Side-chain replacements in a minibinder against peptide deformylase

The target is peptide deformylase from Aquificota: MTYEIRTWPDKILKQKMKEVDFFSDGKLKEYVDVMFKKMYELDGVGLAANQIGIPYRIIVIDTTVREEEGEKGVKLVLINPQIVEKEGEIESTEGCLSFPGVQITIPRAERVKVKAKDINGNDIEIEGKDFLSVVLQHEIDHINGIPFINYLPPVKKRMVLEKYMKSRKKEALKAR

The starting binder, which is the first baseline: MTKAERLKKKLRKLRAKYKDFSSYENFLLDKLIRVQVELAKKGKLTEEEGIEIYKRGLKNPKILERMIKKLEKQ

Nothing here is measured, and every structure and outcome is a computed prediction.

Here R15Q and F27L are examined together. Predicted binding to the target is greatly diminished. In the baseline, Arg15 of the binder's first helix rests on target Thr93, and Phe27 of its second helix lies against target Asp130 and Phe131. The mutant cannot be placed reliably on the target, so its contacts are unknown, and neither replacement can be blamed alone.

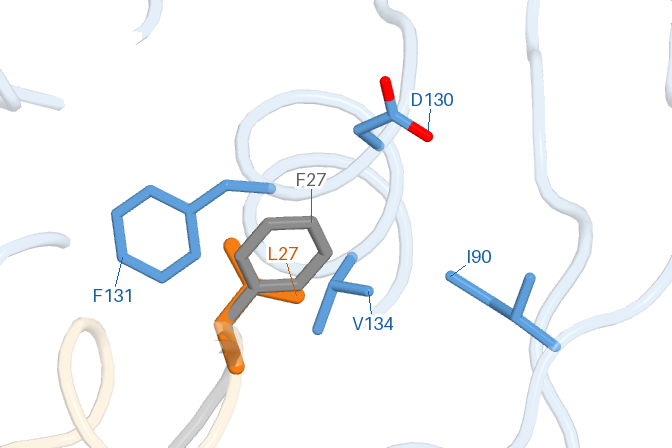
F27L laid onto the baseline pose, with the old side chain gray, the new one orange, and target Ile90, Asp130, Phe131 and Val134 blue. Dashes in these pictures mark polar contacts in a single prediction; the discussion ignores those that don't recur across predictions.

Pairing R15Y with Y24I sharply weakens modelled binding. The binder's Tyr24, in the second helix, normally meets target Arg66 and Phe131. Isoleucine may be a poor substitute for that broad ring, but position 15 changes too, and there is no trustworthy pose to inspect.

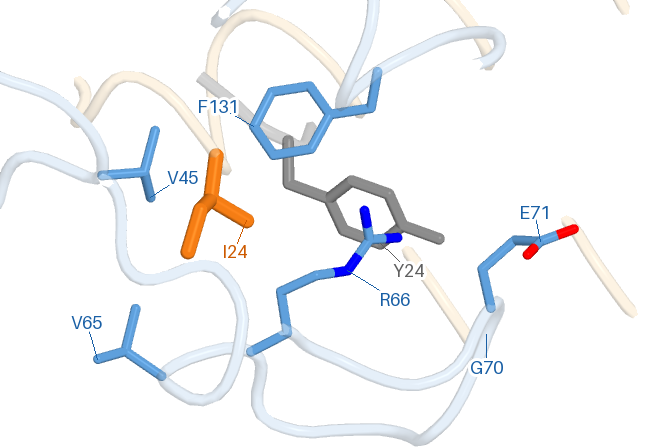
Y24I, shown with target residues including Val45, Arg66 and Phe131.

Think of R15E alone as a major downgrade to predicted binding. Again the binder finds no convincing placement, so a change at position 15 is enough to unsettle the complex. A plausible reason is that a negative charge is unwelcome beside target Thr93, whose strand already carries Glu91 and Glu94.

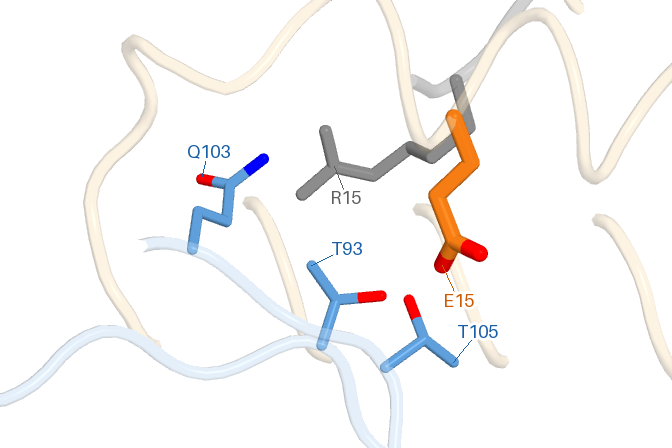
R15E laid onto the baseline pose, with target Thr93, Gln103 and Thr105.

The K8R mutant is predicted to bind the target about as well as the baseline. Lysine and arginine at this first-helix position both form a salt bridge with target Glu91, so the larger charged group seems to add nothing. The starting design remains the baseline.

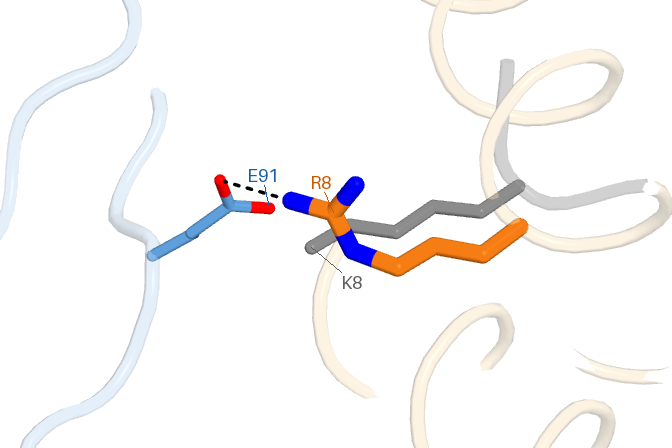
K8R, shown with target Glu91.

Here K8N is examined, and it diminishes computed binding. Asparagine, short and neutral, keeps no lasting contact with the target, and the binder's Arg12 also loses its hydrogen bond to target Thr93. Position 8 apparently needs a side chain that can engage target Glu91.

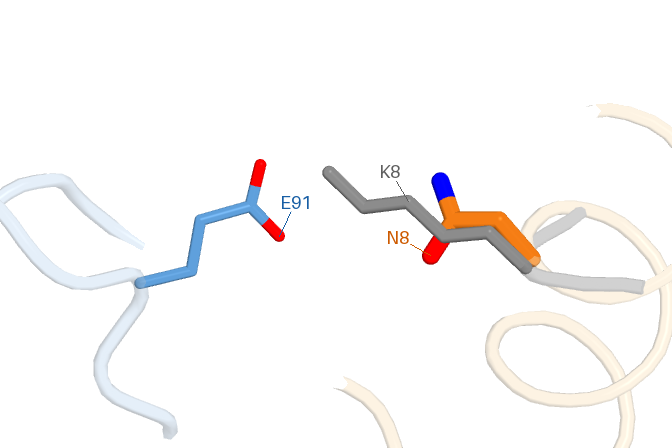
K8N, shown with target Glu91.

S23M greatly strengthens predicted binding. Ser23, in the binder's second helix, touches only target Phe131, whereas methionine also reaches Val45, Glu94, Val135 and His138. Its long, flexible, nonpolar side chain probably fills a partly hydrophobic hollow that serine leaves empty. The gain comes even though binder Arg12 loses its hydrogen bond to target Thr93. This mutant becomes the baseline.

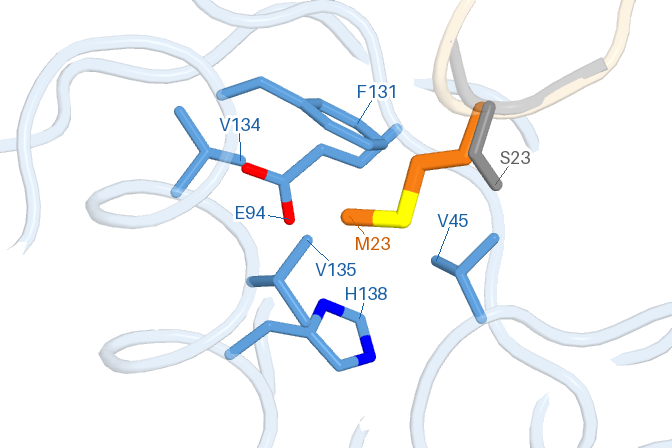
S23M, shown with target Val45, Glu94, Phe131, Val134, Val135 and His138.

Think of K8H as an upgrade to expected binding. The salt bridge to target Glu91 becomes a hydrogen bond. Elsewhere in the binder, Arg12 regains its bond to target Thr93 and Lys19 bonds to the backbone of target Gly101, though Met23 slips off target Glu94. Taken with the arginine and asparagine results, this suggests that reaching Glu91 matters more than carrying a full charge. K8H is carried forward.

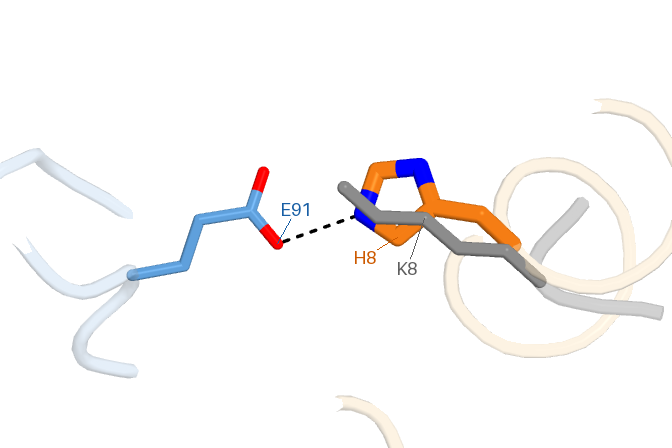
K8H, shown with target Glu91.

The mutant with Y24W and D30H binds the target far worse in the prediction. Both positions lie in the binder's second helix, and Trp24 keeps the same partners as tyrosine. Asp30 hydrogen-bonds to both the backbone and side chain of target Thr93, but histidine loses the backbone bond. The binder's His8, Arg12 and Tyr18 lose hydrogen bonds too. A disturbed polar network is a likely cause, although the bulkier tryptophan may contribute.

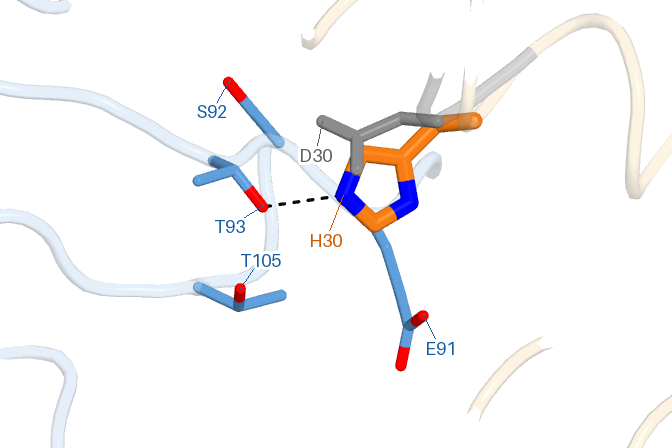
D30H, shown with target Glu91, Ser92, Thr93 and Thr105.

Here K19P is examined, and modelled binding is essentially unaffected. Lys19, in the loop after the binder's first helix, bonds to target Gly101 and leans on Gln103, but sits near the like charge of target Lys163. Proline only grazes Gln103, and the binder's Arg15 and Tyr18 each give up a contact. Relief of the repulsion may offset these losses. The baseline keeps lysine.

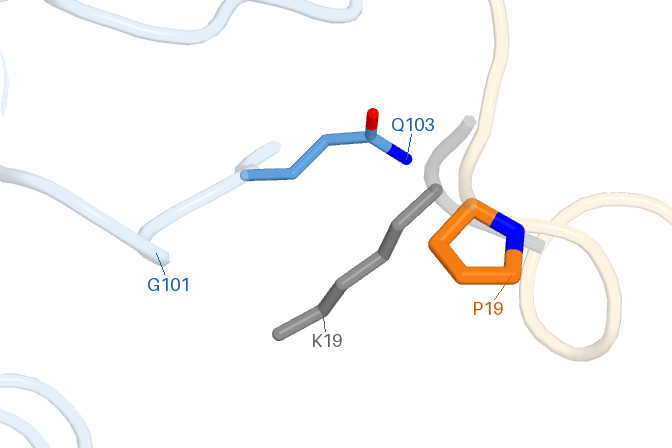
K19P, shown with target Gly101 and Gln103.

R15H together with E65S strengthens computed binding. His15 rests on target Thr93 as arginine does. In the binder's fourth helix, Glu65 lies against target Glu69, while serine merely brushes target Glu68, so an acid is withdrawn from an acidic loop. Binder Met23 picks up contact with target Glu94 and His138, and binder Asn26 gains a hydrogen bond to target Gln103, though the bond from Lys19 to target Gly101 goes. Either replacement could be responsible, and both enter the baseline.

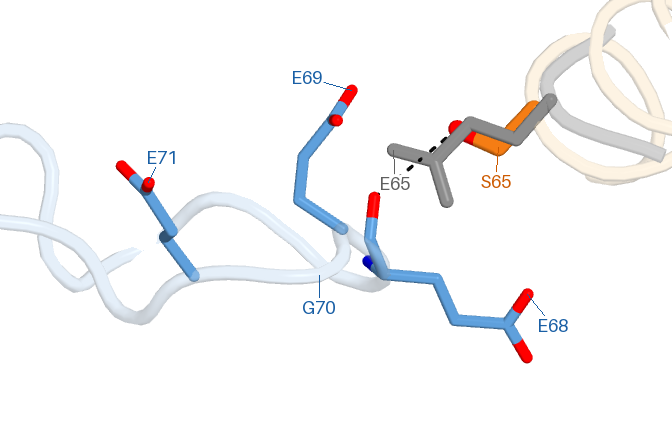
E65S, shown with target Glu68, Glu69, Gly70 and Glu71.

Think of N26H with D30E as a steep downgrade to predicted binding. In the binder's second helix, His26 preserves asparagine's contacts with target Thr93 and Gln103. Glu30, one carbon longer than aspartate, loses the bond to the Thr93 backbone and brings its charge close to target Glu91. The binder's His8 and Arg12 lose their hydrogen bonds as well. This echoes the D30H mutant and suggests that aspartate's length matters, though position 30 is never changed alone.

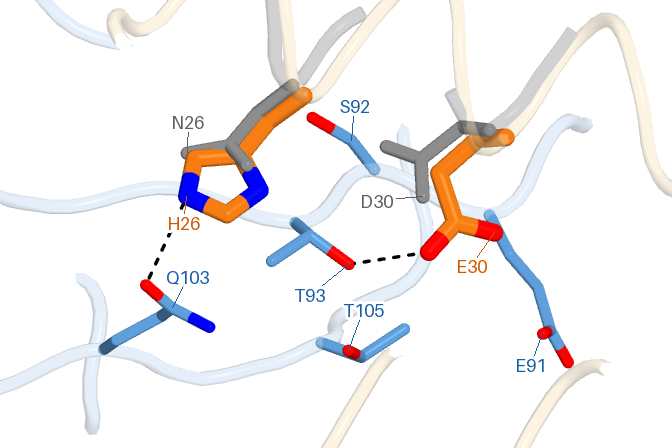
D30E and N26H, shown with target Glu91, Ser92, Thr93, Gln103 and Thr105.

The mutant carrying F27I and K62Q is expected to bind the target much worse. Ile27 still touches target Phe131 but trades Asp130 for Ser92 and Val134, and binder Met23 loses target His138. Position 62, in the fourth helix, goes from no stable contact to a glancing one with target Glu68. New salt bridges from binder Lys31 and Arg34 to target Asp130 do not rescue the design. Loss of the aromatic ring is the likelier cause, but it is not isolated.

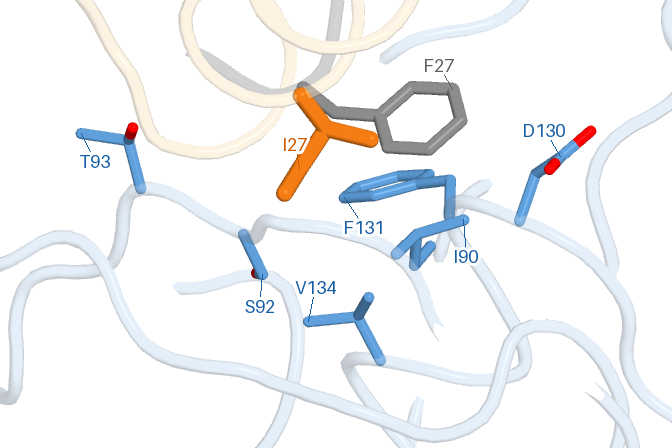
F27I, shown with target residues including Ser92, Asp130, Phe131 and Val134.

Here R12D and R66L are examined. Together they severely diminish modelled binding. Arg12, in the binder's first helix, forms a salt bridge with target Glu91, hydrogen-bonds to Thr93 and lies against Thr105. Aspartate gives all this up and sets a negative charge beside Glu91. Binder position 66, in the fourth helix, has no persistent target contact before or after, so the charge reversal probably does the damage.

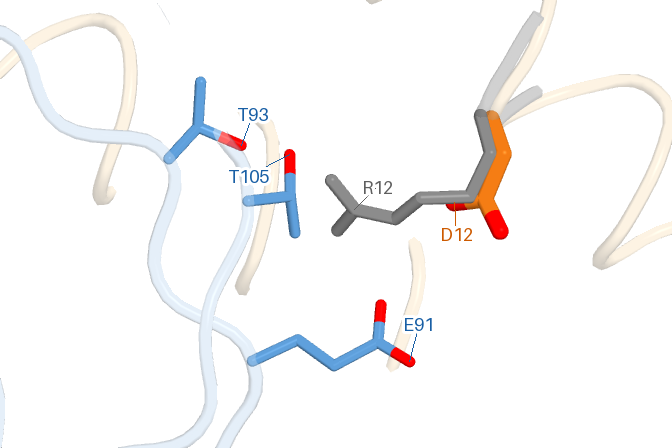
R12D, shown with target Glu91, Thr93 and Thr105.

H15R combined with I63S weakens predicted binding. The restored arginine still meets target Thr93, and neither residue at fourth-helix position 63 holds a target contact. Two contacts that arrived with R15H and E65S disappear: binder Met23 with target Glu94, and binder Asn26 with target Gln103. This hints that His15 helps, although losing the nonpolar Ile63 could instead affect the binder's own fold.

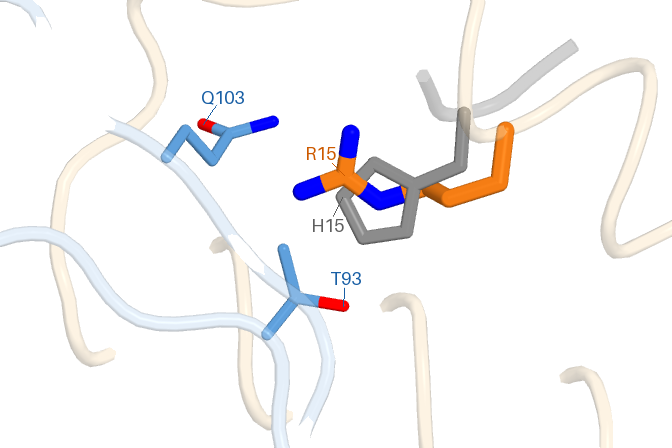
H15R, shown with target Thr93 and Gln103.

Think of K69Y as a neutral replacement for computed binding. The binder's Lys69, in the fourth helix, only skims target Glu69, and tyrosine makes no consistent contact, so there seems to be little at stake. The baseline stays as it is.

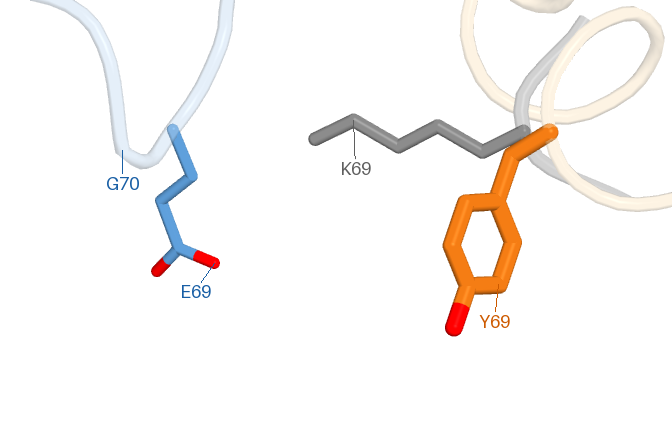
K69Y, shown with target Glu69 and Gly70.

The best design carries K8H, R15H, S23M and E65S, and is predicted to bind far better than the start, with a confidently modelled interface: MTKAERLHKKLRKLHAKYKDFSMYENFLLDKLIRVQVELAKKGKLTEEEGIEIYKRGLKNPKILSRMIKKLEKQ

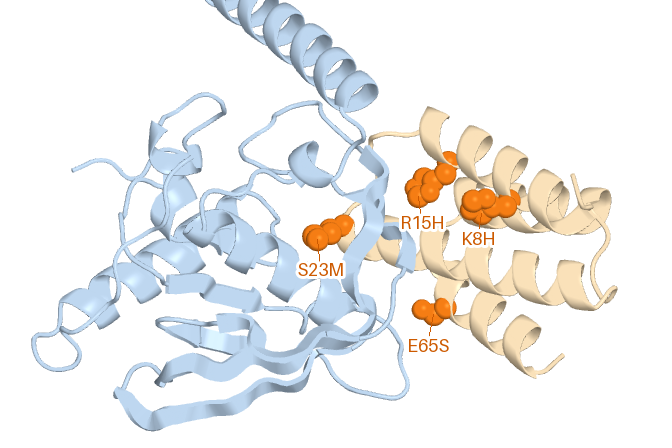
The final complex, with the target pale blue, the binder pale orange and the side chains that differ from the start as orange spheres.

Against this target, the predictions favor a binder that covers the region around target Phe131 with large, mostly nonpolar side chains. Methionine at binder position 23 gives the clearest single gain by reaching target Val45, Val135 and His138. The binder's Tyr24 and Phe27 appear worth keeping, although that evidence comes from paired replacements.

Along the target strand from Glu91 to Thr93, they favor well-fitted polar partners on the binder: histidine at 8, arginine at 12, the short aspartate at 30 and, more tentatively, histidine at 15. A small neutral residue at 65 may suit the target's acidic loop, while positions 19 and 69 each tolerate the one replacement tried. The predictions argue against acids at 12 or 15, a side chain at 8 that cannot engage target Glu91, and larger residues at 30 that give up the bond to the backbone of target Thr93.